# Mutating a minibinder against a bacterial transcriptional repressor

The target is a bacterial transcriptional repressor.

Target sequence: MTVATKLRTTVQRSTILEEVRRSHDHPTAEEVHRRVRRTVSNVSLGTVYRNLAVLDRAGEIRQIHLMGEPARFDGEVQPHHHVRCSRCGRVEDVAASIGARLTEEAAAATGYRIDEHRIEFTGLCPTCRRRGGS

Starting binder: MKKFSEEDKEEFLEEVEIYVEFMKKEGLFDPEEIEEDFKNDEPEMFEEFKEEYYKVVEELENQ

Predicted complex (target, then binder):
Amino acid sequence: MTVATKLRTTVQRSTILEEVRRSHDHPTAEEVHRRVRRTVSNVSLGTVYRNLAVLDRAGEIRQIHLMGEPARFDGEVQPHHHVRCSRCGRVEDVAASIGARLTEEAAAATGYRIDEHRIEFTGLCPTCRRRGGS
Amino acid sequence: MKKFSEEDKEEFLEEVEIYVEFMKKEGLFDPEEIEEDFKNDEPEMFEEFKEEYYKVVEELENQ
Repeated sequence: MTVATKLRTTVQRSTILEEVRRSHDHPTAEEVHRRVRRTVSNVSLGTVYRNLAVLDRAGEIRQIHLMGEPARFDGEVQPHHHVRCSRCGRVEDVAASIGARLTEEAAAATGYRIDEHRIEFTGLCPTCRRRGGS
Repeated sequence: MKKFSEEDKEEFLEEVEIYVEFMKKEGLFDPEEIEEDFKNDEPEMFEEFKEEYYKVVEELENQ
């Protein structure tokens, strides 16, 4: 259980947090904004950005780092990886256990204590693979 | 007599730092838009600590 030292709760912040947590499609800030406005009609996009940044810093959500794309947000804070379809852009979760041996192998090869890693998978989603005749 | 504690001030300024740093990283940093968001969302907190707000934002802008 992590000690939360400075995160205060507002209606806007809790609404944004719940929206990200129930959104399994890894929304951008603009998508979160559009969805949150259904219940907090006057919220600005900037306010959504602020709350997402604060929630990420506090560990309540995670920012997904995708090269050359707007930031996306994940309500699942347990470590895991992502895969992006190079054709349609879909992003899906990959279990953290996949690639676990890579950390062990890297540590053995270098002698480092490895404290963290990031893995980004890229390929074709099942739908795009089927459209290619496989 | 005080509406806001020293802890309230520290939390407010930390959120300012987090937001500004995030927006700079995303290439979306606009001091006037950020100021307007805080004025709309937290008008009393902003008014109470606006001198400190401006110092923090100016410092981060110059980084």

All structures here were computed, and every statement about binding is a prediction from a modeled interface, not a measurement.

## E15L and I18M

This mutant was predicted to bind far more weakly than the starting design, which served as the reference. In the binder's first helix, E15 had formed salt bridges with target R13 and R50 and touched V54, while I18 lay against target A53, V54 and R57. The mutant could not be placed reliably on the target. Losing the charge and reshaping a close-fitting side chain could each have contributed.

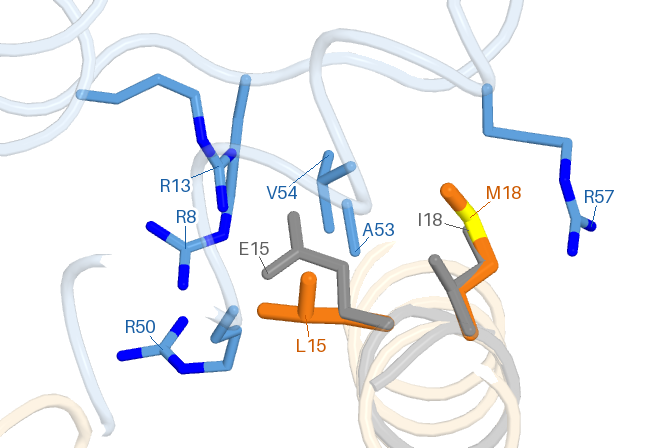
E15L and I18M, overlaid on the reference pose near target R13, R50, A53, V54 and R57, with old side chains gray, new ones orange and target residues blue. Only one of the repeated predictions is pictured each time, with dashes for its possible hydrogen bonds; the text counts only contacts that most of the models share.

## E15G and I18V

With glycine and valine at those positions, the binder was less likely to bind, by the model. No dependable binding mode emerged. Glycine removes the acidic side chain and tends to destabilize helices, while valine offers the target's A53 and V54 less surface than isoleucine. Their effects could not be separated.

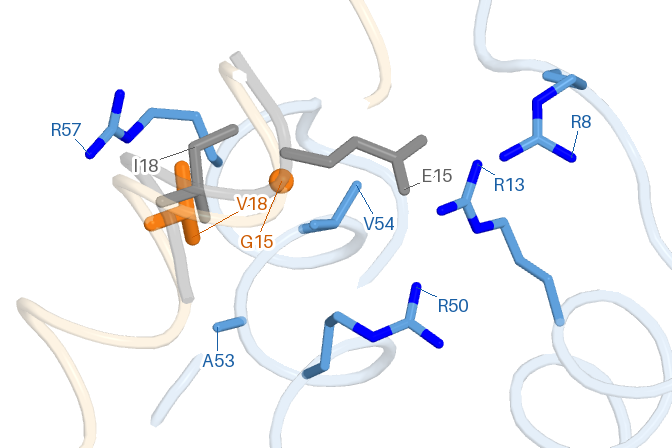
E15G and I18V near target R13, R50, A53, V54 and R57.

## L28M

L28M left predicted binding essentially unchanged. In the loop after the binder's first helix, methionine rested against target Y49 just as leucine had, and binder F22 picked up a contact with target Q63. Either nonpolar side chain seemed adequate for covering the tyrosine, and the reference kept L28.

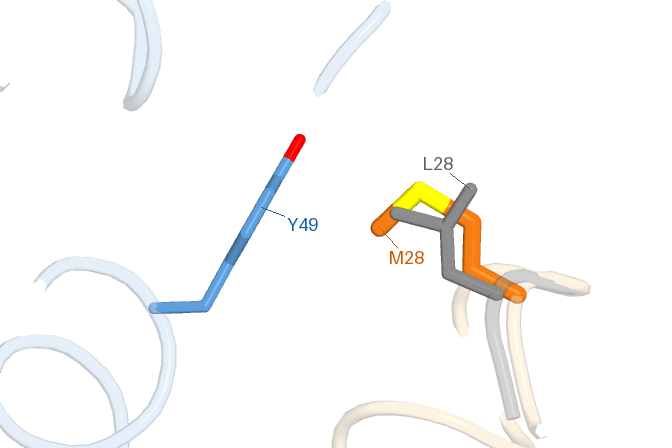
L28M beside target Y49.

## F22H

F22H was predicted to weaken binding. From the binder's first helix, F22 had reached across target Y49, A53 and F73, whereas histidine touched only A53. Its smaller, more polar ring was probably a poor match for this largely hydrophobic patch.

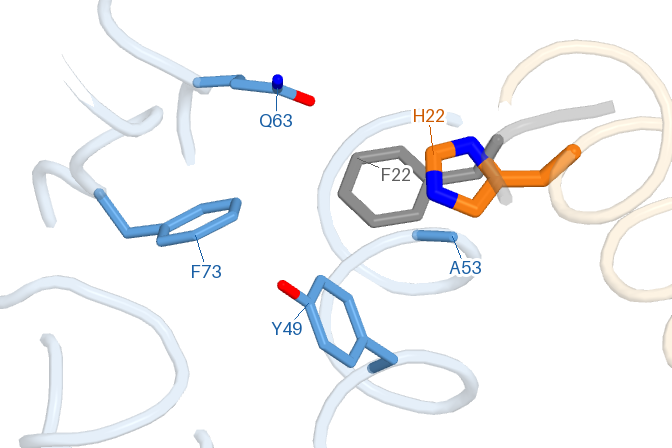
F22H among target Y49, A53, Q63 and F73.

## F22L

The F22L mutant was about as likely to bind as the reference, by the model. Leucine retained target Y49 but gave up A53 and F73. Elsewhere, binder Y19 and L28 came away from target Y49 and binder D37 from target G46, while binder F12, D41 and E42 met target R8, Q12 and T10, respectively.

Those gains may have offset the losses. Alongside histidine, the result suggested that nonpolar character mattered more here than a ring. F22 stayed in the reference.

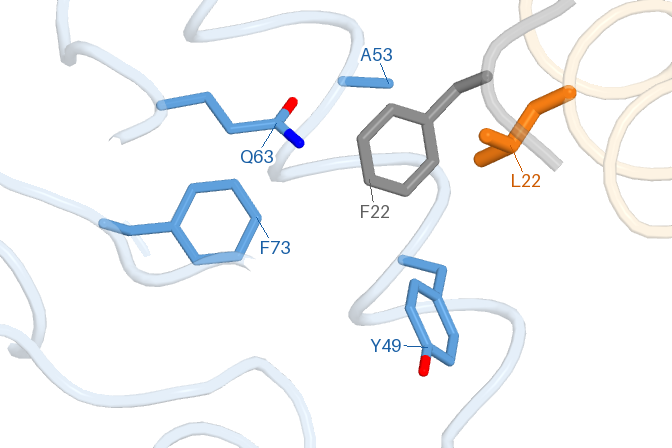
F22L with target Y49, A53, Q63 and F73.

## D37L and D41L

Predicted binding fell sharply with this pair in the binder's second helix. D37 had hydrogen-bonded to target S44 and lain against G46. D41 had hydrogen-bonded to target T47 and formed a salt bridge with R50. Leucine can make neither kind of polar interaction, which may be why the model found no convincing complex, though it did not show which mutation cost more.

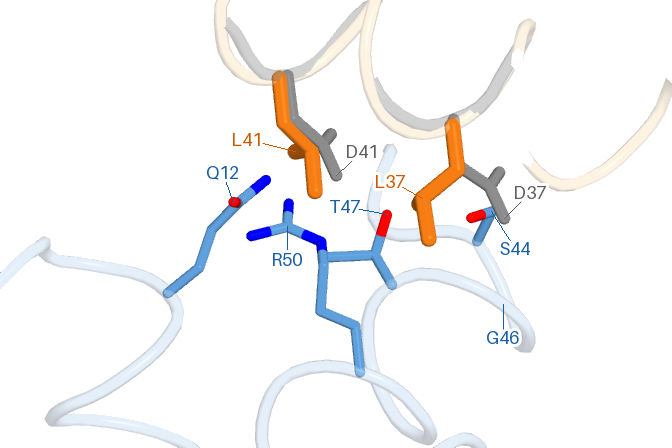
D37L and D41L overlaid on the reference pose near target S44, G46, T47 and R50.

## K25N

K25N made no appreciable difference to predicted binding. Binder K25, late in the first helix, had only grazed target H65, and asparagine made no lasting contact. There was apparently little to lose at this edge of the interface, and the mutation was not kept.

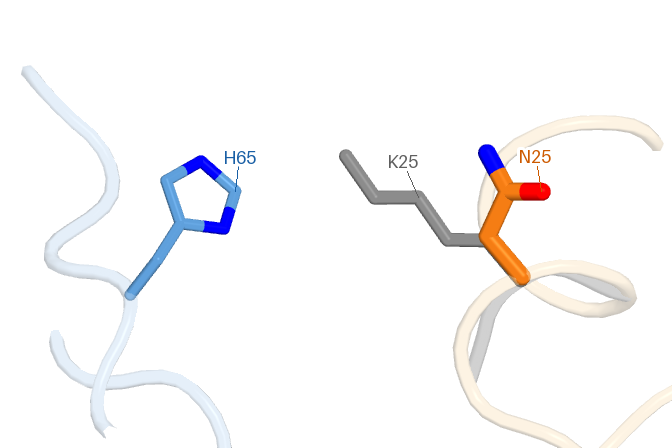
K25N near target H65.

## M23R and D41L

This mutant was much less likely to bind, by the model, and its position on the target was uncertain. Binder M23, in the first helix, had helped cover target Y49, and arginine brought a positive charge to that spot on an already arginine-rich surface. D41L again removed the polar links to target T47 and R50. Either change, or both, could have been responsible.

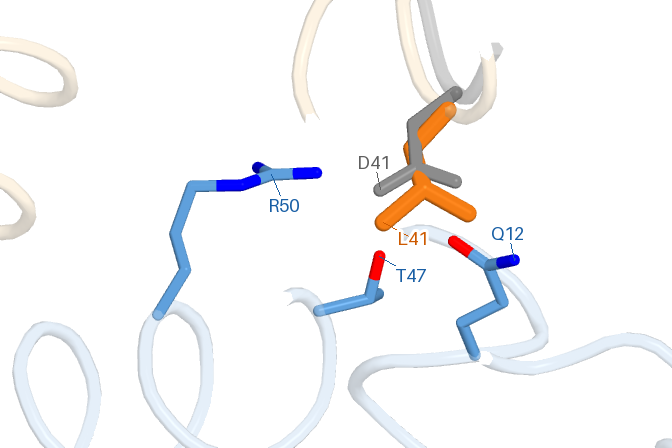
D41L overlaid on the reference pose beside target Q12, T47 and R50.

## E15M and D41E

Together, E15M and D41E were predicted to weaken binding greatly. Both original binder residues had paired with target R50. Methionine removed one of those charges, and glutamate moved the other out by a carbon, perhaps spoiling the fit to target T47. With no reliable complex to inspect, that explanation remained tentative.

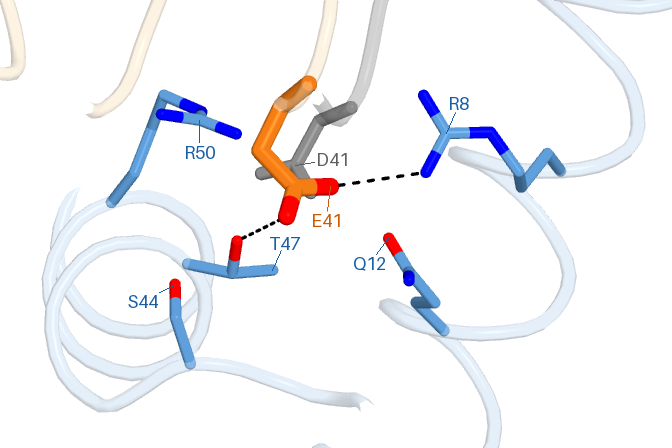
D41E near target R8, Q12, S44, T47 and R50.

## F22S and D37E

The model rated this mutant far less likely to bind and could not settle on an arrangement for it. Serine took away the binder's hydrophobic cover over target Y49, A53 and F73, while glutamate lengthened the side chain that had fitted beside target S44 and G46. Both sites may have suffered.

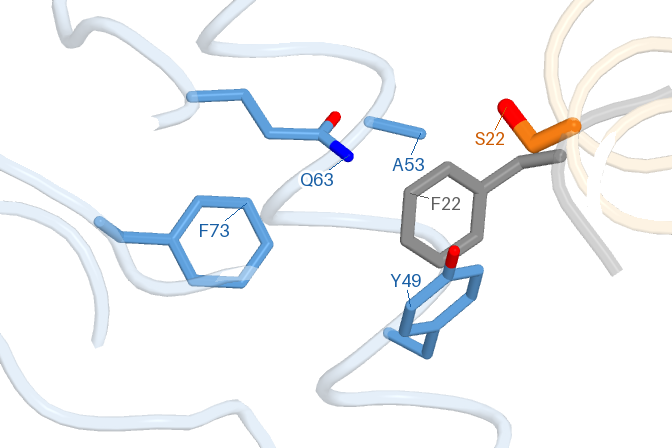
F22S facing target Y49, A53, Q63 and F73.

## E15I

On its own, E15I was predicted to bind about as tightly as the reference. Isoleucine gave up the salt bridges to target R13 and R50 and made nonpolar contacts with L7, R50 and V54. Binder E11 also reached target L7, and binder F22 reached target Q63. Meanwhile, binder Y19 left target G46, D37 lost its hydrogen bond to target S44, and D41 fitted less snugly against target T47.

Hydrophobic contact seemed able to stand in for the charge, so lost salt bridges alone were an unlikely explanation for the earlier double mutants at position 15. The reference kept E15.

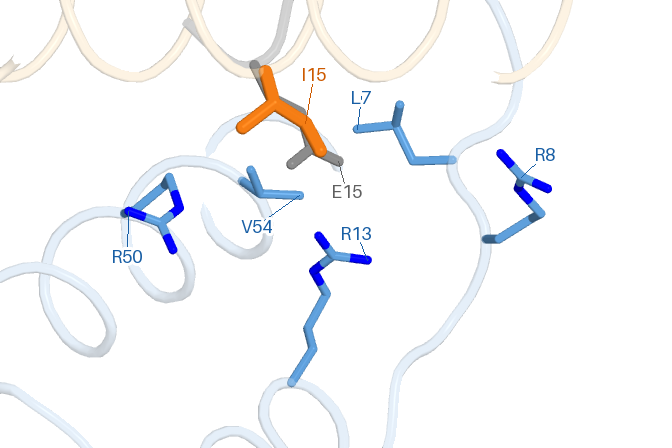
E15I among target L7, R13, R50 and V54.

## D41W

Predicted binding held roughly steady with D41W. Tryptophan leaned on target R50 in place of the aspartate's salt bridge and its hydrogen bond to T47. Binder D37 took over both of those interactions, leaving target S44 and G46, and binder Y19 also lost its close fit against G46.

This handover suggested that the target needed an acidic partner near T47 and R50, but that position 41 did not have to supply it. The mutation was not carried forward.

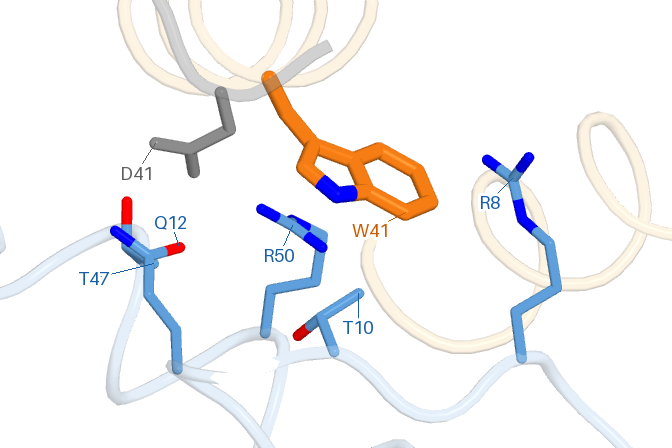
D41W near target R8, Q12, T47 and R50.

## F22Y and F38S

These mutations made the binder less likely to bind, by the model. Tyrosine at 22 kept target Y49 and A53 but lost F73. In the binder's second helix, F38 had lain against target R50, which serine hardly reached, and binder Y19 slipped from its close fit with target G46. Nonpolar contact shrank at both mutated sites, a plausible cause that could not be pinned on either one.

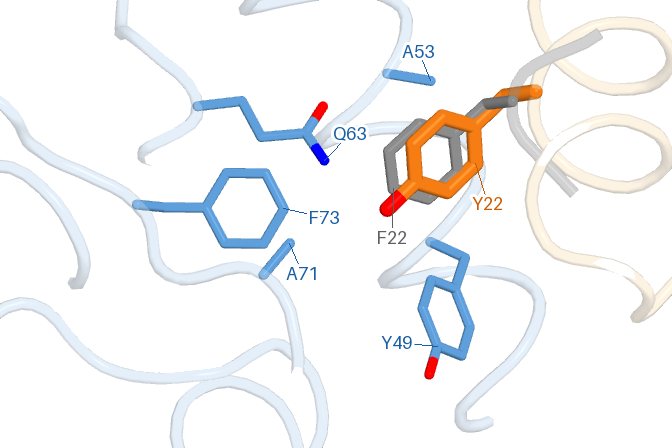
F22Y with target Y49, A53, Q63, A71 and F73.

## Y19F and D41N

This mutant was predicted to bind far more tightly, and it became the reference. In the binder's first helix, F19 kept the tyrosine's contacts with target Y49 and R50 but lost those with G46, including a backbone hydrogen bond. N41 still hydrogen-bonded to target T47, without the salt bridge to R50.

As with D41W, binder D37 left target S44 and G46 to hydrogen-bond with T47 and pair with R50. Binder E15 also settled more closely against that arginine. Removing a hydroxyl and one of several neighboring negative charges may have allowed a better fit. However, D37 had shifted before without a predicted gain, and neither mutation was tested alone, so the credit belonged to the pair.

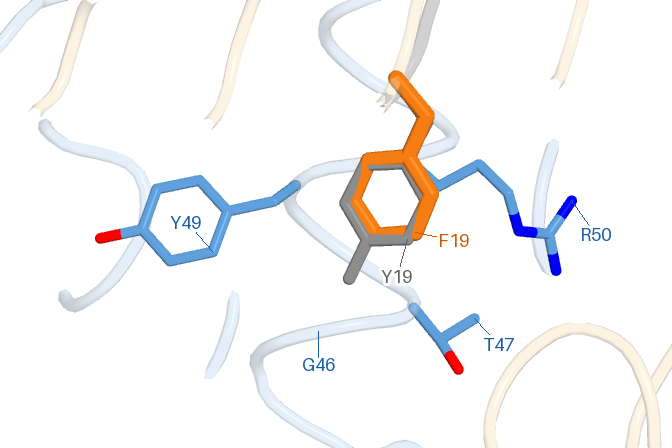
Y19F beside target G46, T47, Y49 and R50.

## E42F

Adding E42F tightened predicted binding further, making this mutant the new reference. Binder E42, in the loop after the second helix, had paired with target R8 and R50 in the starting design, but had no persistent contact once Y19F and D41N were present. Phenylalanine nestled against target M1, T9 and R50.

Binder F4 and M45 also met target M1, and binder N41 gained a hydrogen bond to target R8. The likely benefit was that an idle charge gave way to a nonpolar surface that engaged the target's N-terminal end.

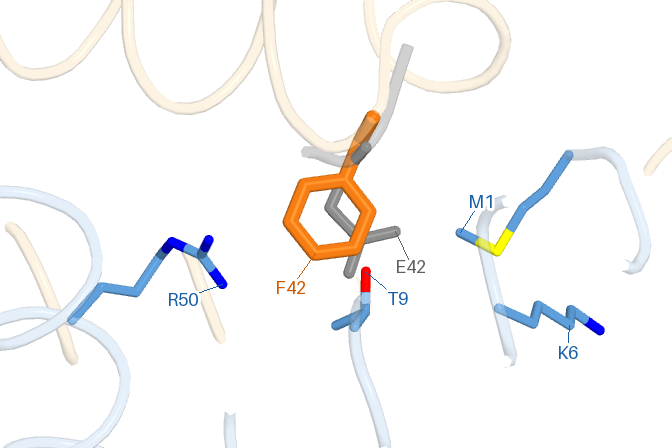
E42F among target M1, K6, T9 and R50.

## D37S

D37S alone left the binder far less likely to bind, by the model. In the reference, binder D37 hydrogen-bonded to both the backbone and side chain of target T47 and formed a salt bridge with R50. The serine mutant had no trustworthy docked structure. Serine is shorter and uncharged, and with asparagine at 41 there was probably no acid on this helix placed to take over.

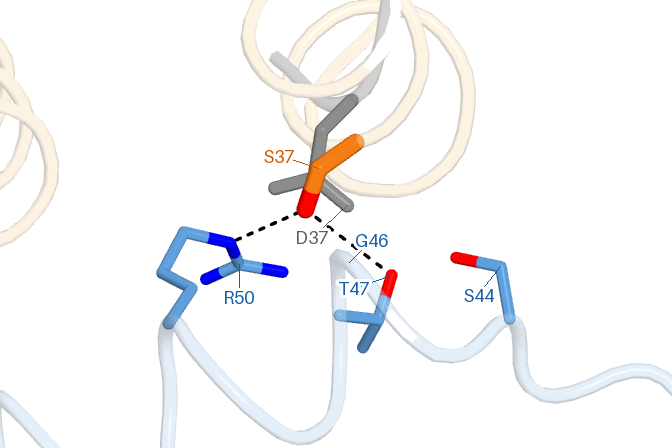
D37S near target S44, G46, T47 and R50.

## E15D and L28R

A large drop in predicted binding followed E15D and L28R. The shorter aspartate kept the salt bridge to target R13 but lost glutamate's contacts with R50 and V54. Arginine at 28 still lay against target Y49. Binder D37 pressed closer to target R50, and the backbone of binder N41 hydrogen-bonded to target R8.

Since isoleucine had been tolerated at 15 while touching R50 and V54, reaching those residues may have mattered more than charge. The new positive charge at 28 could also have contributed.

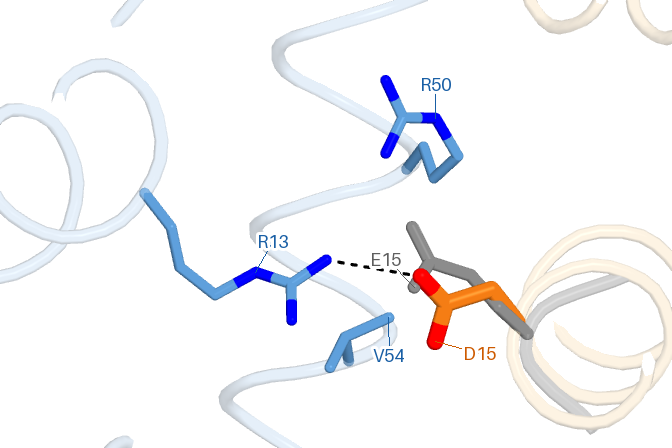
E15D with target R13, R50 and V54.

## K25E

Reversing the charge with K25E left the binder about as likely to bind, by the model. Lysine had only brushed target Q63 and H65, and glutamate found no regular partner. Binder N41 switched to using its backbone to hydrogen-bond with target R8. Like K25N, this pointed to a peripheral position, and the reference was unchanged.

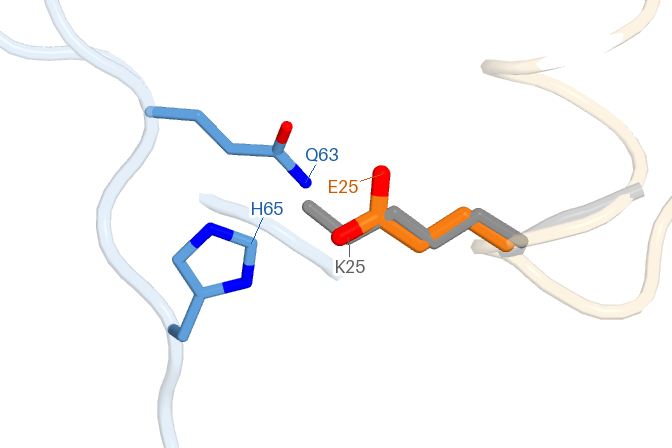
K25E near target Q63 and H65.

## E58D

E58D was also neutral for predicted binding. Neither glutamate nor aspartate at this position in the binder's third helix engaged the target, so shortening the side chain had no evident effect on the interface. It was not retained.

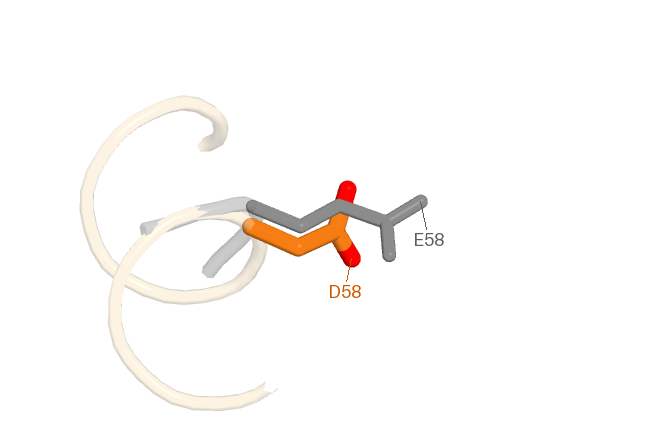
E58D, with no target residue close enough to be drawn.

## The best design and what the target wants

The best design carried Y19F, D41N and E42F. It was predicted to bind far more tightly than the starting binder, with a confidently modeled interface.

Final binder: MKKFSEEDKEEFLEEVEIFVEFMKKEGLFDPEEIEEDFKNNFPEMFEEFKEEYYKVVEELENQ

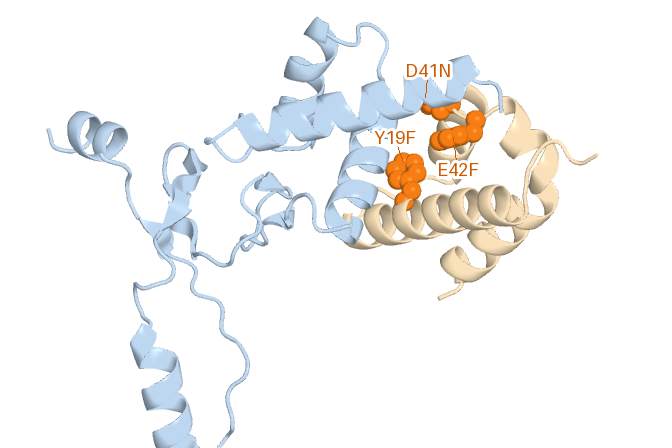
The final complex, with the target pale blue, the binder pale orange and side chains that differ from the start shown as orange spheres.

The predictions favored nonpolar cover over target Y49, A53, V54 and F73, supplied by binder I18, F19, F22, M23 and L28. Leucine was tolerated at 22 and methionine at 28, while histidine at 22 was unfavorable. Along the edge, binder E21 paired with target R57 and binder E26 hydrogen-bonded to target Q63, although neither was tested by mutation.

Target R50 was the hub, with binder E15 and D37 meeting its charge and F19, F38 and F42 lying against it. The model favored aspartate at 37, which also held target T47. Position 15 appeared to need a side chain that reached target R50 and V54, as glutamate and isoleucine did. Neutral asparagine at 41, introduced together with F19, ended up hydrogen-bonding to target R8, Q12 and T47. Phenylalanine at 42 extended the interface to target M1 and T9, with binder F4 and M45 also touching M1 and binder E44 bonding to the backbone of target T2.

The predictions argued most clearly against replacing D37 with serine or making position 22 polar. Shortening residue 15, shrinking I18 or F38, and placing arginine at 23 or 28 also looked risky, though that evidence came only from double mutants. Changes at 25 and 58 offered little. Despite the target's many arginines, the model favored a few well-placed acids surrounded by close nonpolar contact over simply keeping the most negative charge.